The surface we followed on small nuclear ribonucleoprotein E ran from a helix across neighbouring strands and loops, mixing hydrophobic side chains with charged ones. The binder covering it was a nanobody. All the structures and binding outcomes here came from computation, and none was measured.

The target sequence: MSGKKQQKVVIPPINLIFQYLQKQCKVYIWLYEQIDFRIEGKIRGFDEFMNVVVDEAYEISSKDGTRSEIGRILLKGDNITLISSLES

The starting nanobody: EVQLLESGGGEVQPGGSLRLSCAASGFTIGDALMSWYRQAPGKQREWVSVIFRSGRTGYAESVKGRFTISRDNAKNTLYLQMSSLRAEDTAVYYCVRMPLPEEFIDNDASGYWGQGTLVTVKP

The predicted pose of the binder on its target:
């Protein structure tokens, strides 16, 4: 029943997601109930449920910024709370 | 074998209308993430519109209110209705089957692209 919801400062509009994909820019992705780290990477694909393939992905520690390489991952849309661009 | 065949391009006066069609074969269009892209001379390809499997649609800011994406699942065909055309809409328009997330996870999928159809809006 719940798809991705437009709540406060959460998911960008679909045309901005397409810009991220087209430009291959790096994004930060924040996950539901996960404050210890964020995901940094490039969006390679997504669907209407905001299931997102992120490539060149790293976990970035919220405490000290430590970067841990995780490669190519699929993030389920129900777990994503925010996507923001590192580059404009 | 996946094939996408665009048609409907041509010359049109400013303010005019055109309807692009994309006949799909080798897959069911209603099960796919379908998009239109365009490329003007000397410019990068740019996204124009998307229709999701659910039927929801999205549009680039430059075409909102003027272009409408649609599909006919019985004919396995994607459409782009273009109206209020402007000189800056001149481009080759591509029908694209975008990769799904599950197609990307193990491979570098690039999607499937048609050969394109030229739209020229005369000054």
């Amino acid at each position: 029943m719940s798809g991705k919801k437009q709540q406060k400062v959460v998911i960008p509009p679909i045309n901005l997601i397409f810009q991220y994909l087209q430009k291959q820019c790096k994004v930060y992705i924040w996950l539901y109930e996960q404050i210890d780290f964020r995901i940094e990477g490039k969006i390679r694909g997504f669907d209407e449920f905001m299931n997102v393939v992120v490539d060149e992905a790293y976990e970035i520690s919220s405490k000290d910024g430590t970067r841990s390489e995780i490669g190519r991952i699929l993030l389920k849309g129900d777990n994503i709370t925010l996507i923001s661009s590192l580059e404009s | 074998e996946v094939q996408l065949l665009e048609s409907g391009g041509g010359e049109v006066q400013p303010g005019g209308s055109l309807r692009l069609s994309c006949a799909a074969s080798g897959f069911t269009i209603g099960d796919a993430l379908m998009s239109w892209y365009r490329q003007a001379p000397g410019k990068q390809r740019e996204w124009v519109s998307v229709i999701f499997r659910s039927g929801r649609t999205g549009y680039a800011e430059s075409v909102k209110g003027r272009f409408t994406i649609s599909r006919d699942n019985a004919k396995n065909t994607l459409y782009l209705q273009m109206s209020s055309l402007r000189a800056e809409d001149t481009a080759v328009y591509y029908c694209v089957r975008m990769p799904l997330p599950e197609e990307f996870i193990d491979n570098d999928a690039s999607g499937y692209w048609g050969q394109g159809t030229l739209v020229t809006v005369k000054p």

Numbering ran sequentially along each chain, without an antibody scheme. At the start, the nanobody's framework lay against the target's helix, CDR2 reached from target Phe18 to Glu48, and CDR3 spread across the strands to target Arg72. Each variant was made from the best design so far, the incumbent, and compared with it.

## Variant 1: Asn107

We began in CDR3, where phenylalanine in place of Asn107 decreased predicted affinity. The asparagine had made a backbone hydrogen bond with target Arg72. The variant could not be placed reliably on the target, so the cause remained unclear, and the starting design stayed.

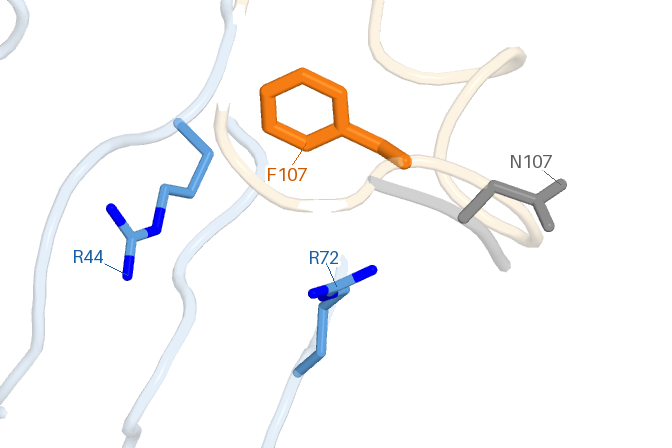
Phenylalanine in place of Asn107 near target Arg44 and Arg72, with the old side chain gray, the new one orange and target residues blue. The close-ups each come from a single predicted structure, whose polar contacts are dashed; only those that persist from model to model count as bonds in the text.

## Variant 2: Leu33

Methionine in place of Leu33, in CDR1, was predicted to be beneficial. Leucine had only grazed target Phe46, whereas methionine packed against it, perhaps because its unbranched, flexible chain reached farther. Framework Trp47 also gained contact with target Ile14. This variant became the incumbent.

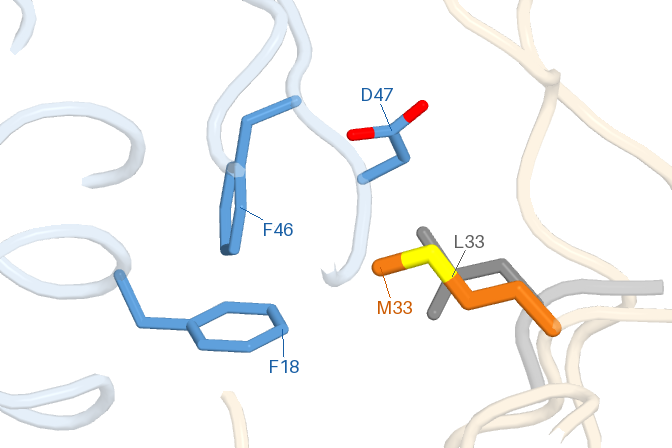
Methionine in place of Leu33, with target Phe18, Phe46 and Asp47.

## Variant 3: Arg56

In CDR2, lysine in place of Arg56 left predicted affinity about the same and was not kept. Arginine had rested against target Glu48, while lysine, though also positive, found no lasting partner. That contact apparently contributed little.

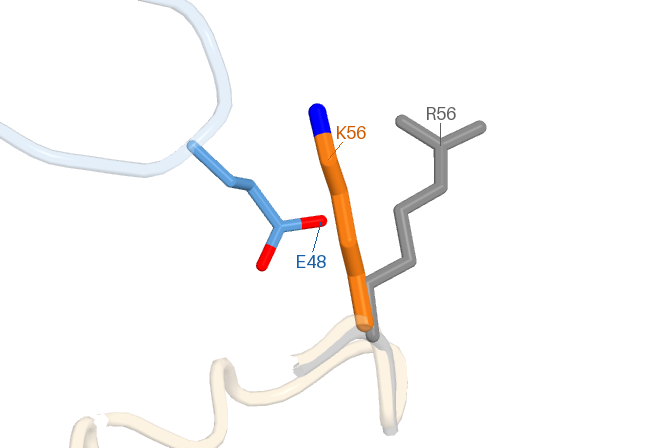
Lysine in place of Arg56, with target Glu48.

## Variant 4: Phe52

Asparagine in place of Phe52, also in CDR2, was strongly disfavored by the calculation. The ring had packed against target Ile14 and Glu48, and without it no dependable binding arrangement emerged. A small polar amide probably could not replace that broad surface. Phenylalanine stayed.

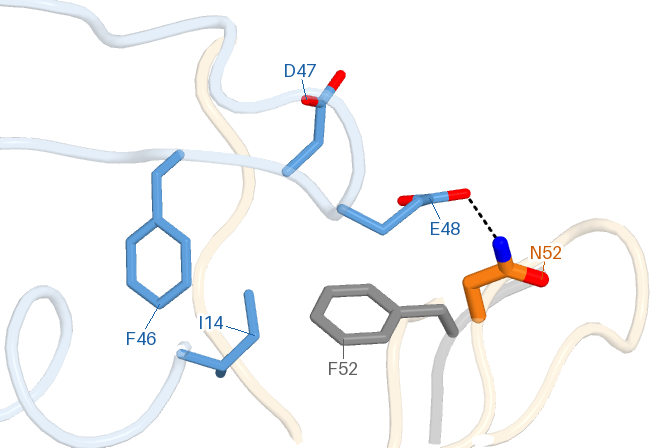
Asparagine in place of Phe52, with target Ile14, Phe46, Asp47 and Glu48.

## Variant 5: Ser35

With arginine in place of Ser35, in CDR1, the nanobody was far less likely to bind, by the model. Serine had just brushed target Phe18, and the variant's placement was uncertain. A long, charged side chain plausibly lacked room beside that ring, and serine remained.

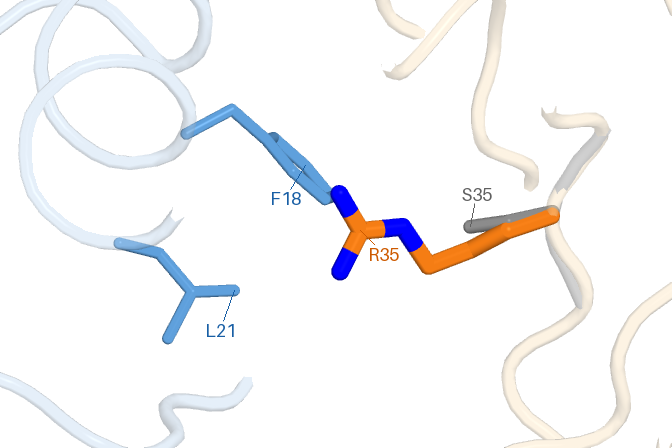
Arginine in place of Ser35, laid onto the earlier design's pose, with target Phe18 and Leu21.

## Variant 6: Asp108

Lysine in place of Asp108, a charge reversal in CDR3, was predicted to be neutral and was not adopted. The salt bridge to target Arg72 vanished with nothing to replace it, as did hydrogen bonds from binder Glu61 to target Asn15 and binder Asn107 to target Arg72. These polar links therefore seemed dispensable.

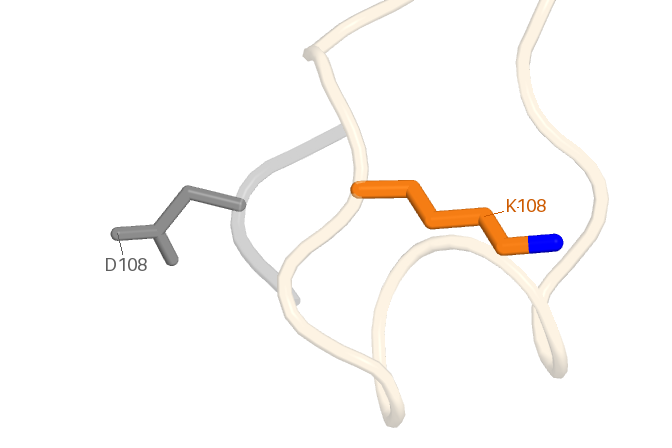
Lysine in place of Asp108, with the old binder laid onto the new pose and no target residue close enough to draw.

## Variant 7: Met33

Tryptophan in place of Met33 sharply decreased predicted affinity. Methionine had packed against target Phe46, but with tryptophan the model found no convincing complex. Taken with leucine, this suggested that the CDR1 site suited flexible reach and could not accommodate a rigid double ring. Methionine was retained.

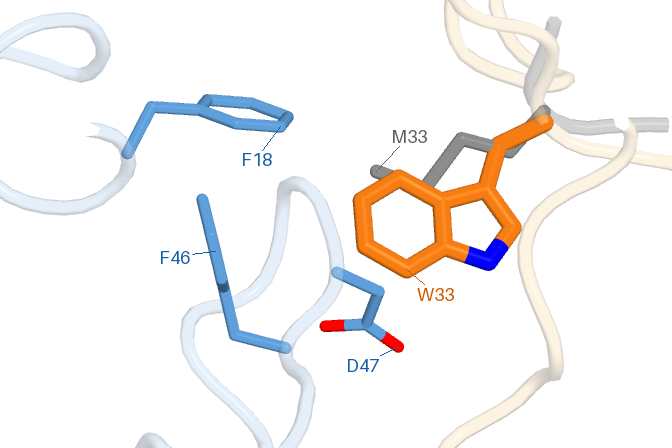
Tryptophan in place of Met33, with target Phe18, Phe46 and Asp47.

## Variant 8: Asn107

Serine in place of Asn107 was neither favored nor disfavored by the calculation, so the incumbent stood. The backbone hydrogen bond with target Arg72 faded to a glancing contact, and binder Trp47 lost its packing against target Ile14. Losing that hydrogen bond was thus unlikely to explain the earlier phenylalanine result by itself.

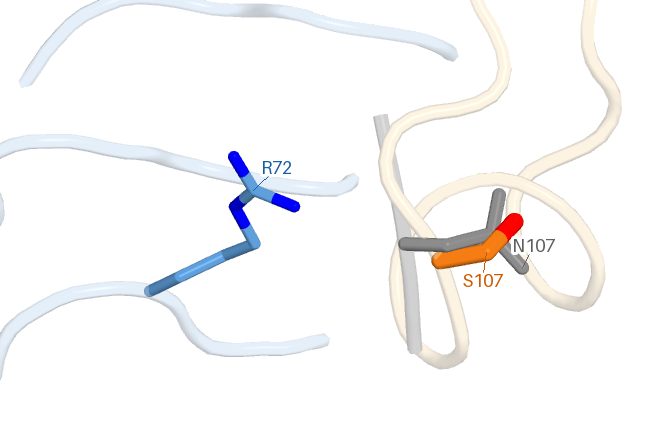
Serine in place of Asn107, with target Arg72.

## Variant 9: Gly111

Aspartate in place of Gly111, in CDR3, increased predicted affinity and was carried forward alongside Met33. The contacts did not explain why. Neither residue consistently touched the target, binder Glu61 lost its hydrogen bond to target Asn15, and binder Ile105 lost its packing against target Arg72 and Ile73. Replacing a flexible glycine may have restrained the loop, but that was conjecture.

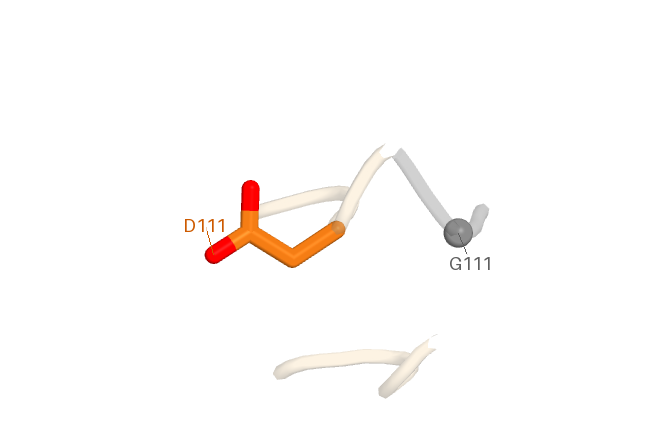
Aspartate in place of Gly111, with no target residue near enough to draw.

## Variant 10: Val50

Phenylalanine in place of Val50, in CDR2, was predicted to be deleterious and was dropped. Valine had packed against target Phe18. The ring kept that contact and added target Ile14, while binder Tyr59 gained a backbone hydrogen bond with target Asn15. Despite these additions, the bulk may have disturbed the fit against the helix.

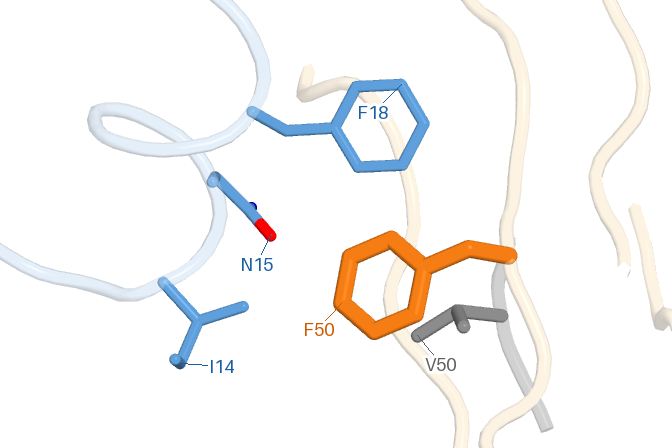
Phenylalanine in place of Val50, with target Ile14, Asn15 and Phe18.

## Variant 11: Asn107

Phenylalanine in place of Asn107, now on an incumbent carrying Met33 and Asp111, left predicted affinity essentially unchanged and was not kept. Here asparagine only skimmed target Arg72, and phenylalanine made no persistent contact. The same substitution had been disfavored in the starting design, so its effect apparently depended on the surrounding sequence.

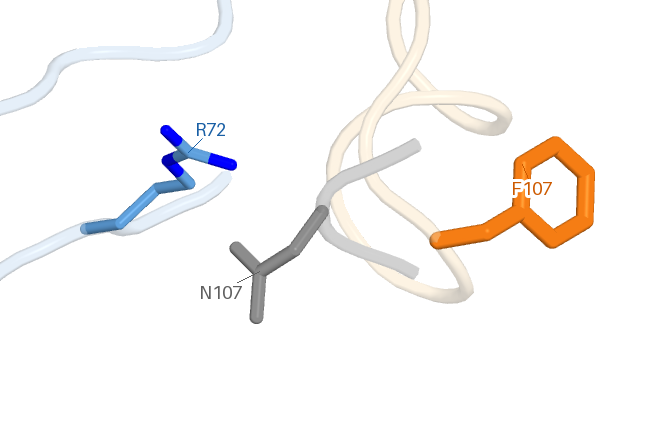
Phenylalanine in place of Asn107, with target Arg72.

## Variant 12: Val50

Tryptophan in place of Val50 made the nanobody much less likely to bind, by the model. It touched target Ile14, Asn15 and Phe46 as well as valine's partner, Phe18, while binder Arg56 lost a salt bridge to target Glu48. The penalty had grown from phenylalanine to tryptophan, which pointed to crowding. Valine stayed.

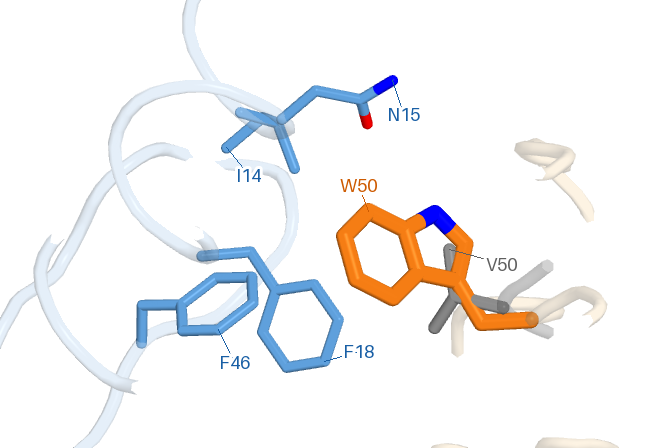
Tryptophan in place of Val50, with target Ile14, Asn15, Phe18 and Phe46.

## Variant 13: Phe52

Lysine in place of Phe52 was predicted to be severely deleterious and was discarded. In this incumbent the ring lay against target Asp47 and Glu48. A positive charge might seem to suit those acids, yet the variant had no reliable docked position. As with asparagine, the likely problem was the missing aromatic surface.

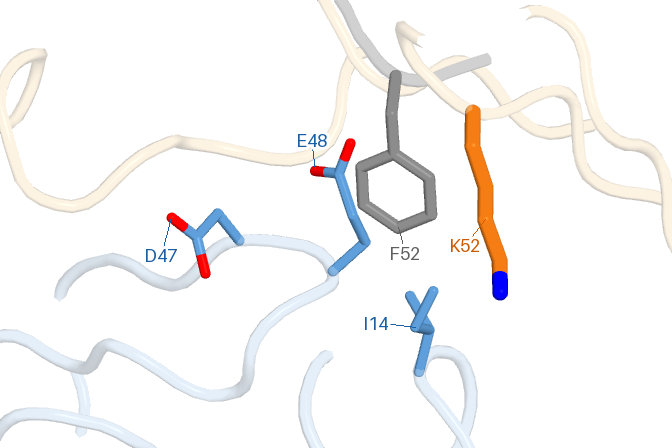
Lysine in place of Phe52, with target Ile14, Asp47 and Glu48.

## Variant 14: Arg56

With tyrosine in place of Arg56, predicted affinity held about level, and the incumbent remained. The salt bridge to target Glu48 gave way to faint contacts with target Ile14 and Glu48, and binder Ser54 gained a backbone hydrogen bond to that glutamate. This position seemed not to need a positive charge.

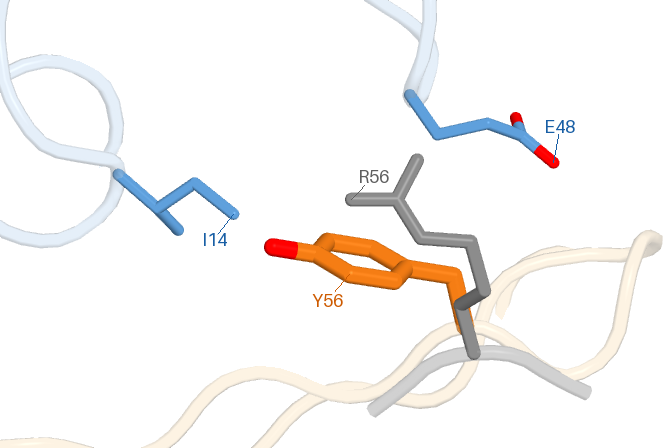
Tyrosine in place of Arg56, with target Ile14 and Glu48.

## Variant 15: Ser35

Tryptophan in place of Ser35 was heavily disfavored by the calculation, and serine stayed. Where serine had hardly reached target Phe18, tryptophan packed against both Phe18 and Phe46, and binder Ile105 regained target Arg72 and Ile73. However, binder Met33, Val50 and Phe104 lost their packing against target Phe46, Phe18 and Gly45, respectively. A large residue here seemed to displace its neighbours, which also fitted the arginine result.

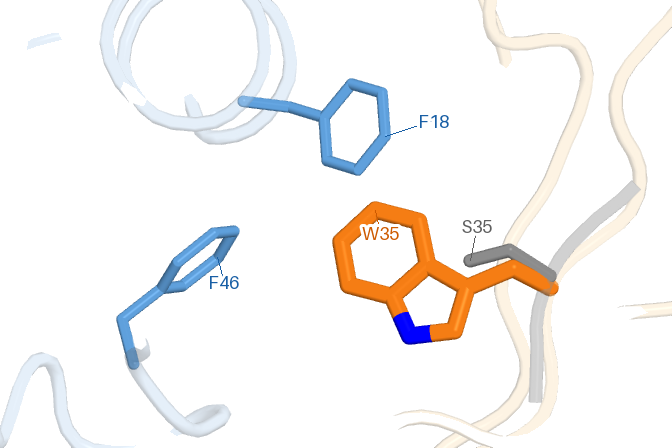
Tryptophan in place of Ser35, with target Phe18 and Phe46.

## Variant 16: Phe104

Leucine in place of Phe104, in CDR3, was favored by the calculation and joined the incumbent. It preserved the packing against target Arg44, Gly45 and Val53 and added a backbone hydrogen bond with target Arg72. Binder Ile105 gained contact with target Val53 and Arg72, and binder Ser54 a backbone hydrogen bond with target Glu48. The smaller hydrophobic side chain may have let the loop settle against the strands.

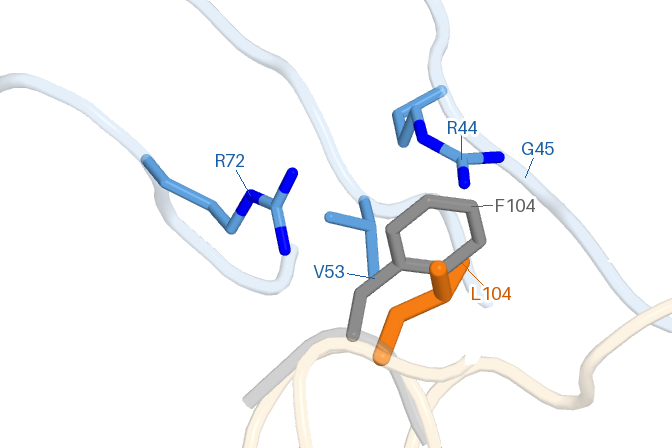
Leucine in place of Phe104, with target Arg44, Gly45, Val53 and Arg72.

## Variant 17: Ile105

Next door, valine in place of Ile105 was predicted to be neutral and was not retained. Isoleucine had packed against target Val53, Arg72, Ile73 and Leu74, whereas valine, one carbon smaller, merely brushed Val53 and Leu74. The full extent of that packing appeared unnecessary.

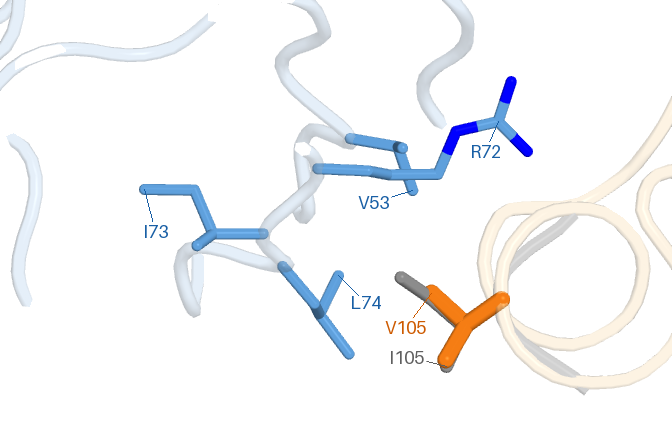
Valine in place of Ile105, with target Val53, Arg72, Ile73 and Leu74.

## Variant 18: Pro101

With alanine in place of Pro101, predicted affinity decreased. Proline had fitted against target Phe46, Asp47 and Asn51, while alanine only grazed target Val53 and Leu74. Binder Ser54 lost its backbone hydrogen bond to target Glu48, and binder Ile105 its packing against target Arg72, although binder Glu102 no longer sat near the like-charged target Asp47. Proline, which stayed, probably supplied both packing and shape to CDR3.

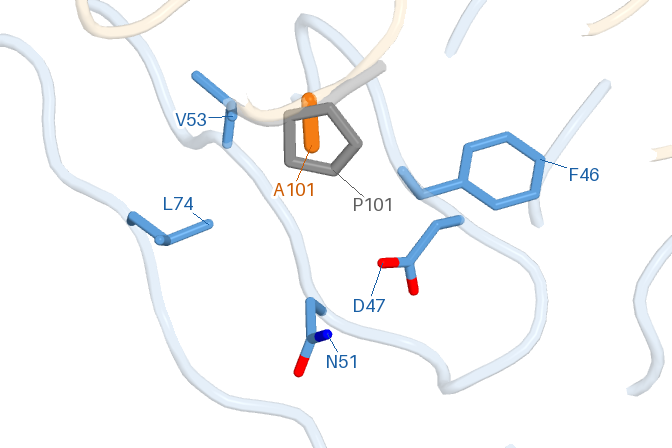
Alanine in place of Pro101, with target Phe46, Asp47, Asn51, Val53 and Leu74.

## Variant 19: Ser110

Aspartate in place of Ser110, in CDR3, left the nanobody about as likely to bind, by the model, and was not kept. A slight contact with target Arg44 became a salt bridge. The cost of drawing water away from both charges may have offset their attraction.

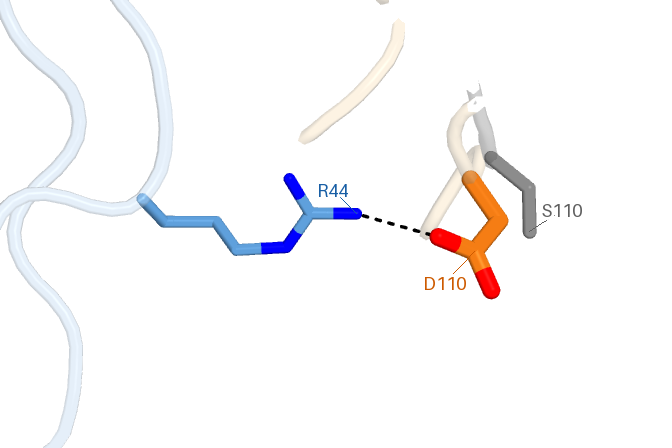
Aspartate in place of Ser110, with target Arg44.

## The design and its target

The best design overall was variant 16, with methionine in place of Leu33, leucine in place of Phe104 and aspartate in place of Gly111. The calculation favored it far above the start, with moderate confidence in its predicted interface.

Its sequence: EVQLLESGGGEVQPGGSLRLSCAASGFTIGDAMMSWYRQAPGKQREWVSVIFRSGRTGYAESVKGRFTISRDNAKNTLYLQMSSLRAEDTAVYYCVRMPLPEELIDNDASDYWGQGTLVTVKP

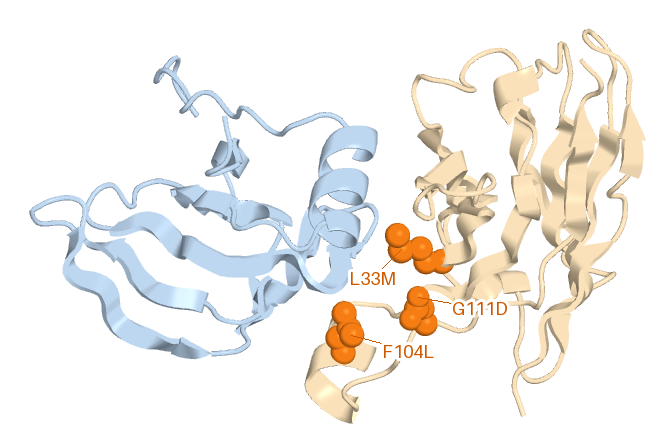
The whole final complex, with the target pale blue, the binder pale orange and the side chains that differ from the start as orange spheres.

So what did this target want from a binder? The predictions favored well-fitted hydrophobic packing around target Ile14, Phe18 and Phe46. On the binder, that meant an aromatic ring at 52, a flexible methionine at 33, a compact valine at 50 and a small residue at 35. Binder Trp47 and Met98 also covered this patch but were never varied.

In CDR3, the predictions favored proline at 101 and leucine at 104 against the target's strands, accepted isoleucine or valine at 105, and preferred aspartate to glycine at 111 despite its lack of direct contact. Salt bridges from binder positions 56, 108 and 110 made little predicted difference. The substitutions to avoid, by the model, were those that removed the ring at 52 or the proline at 101, or put bulky side chains at 33, 35 or 50, even when they touched more of the target.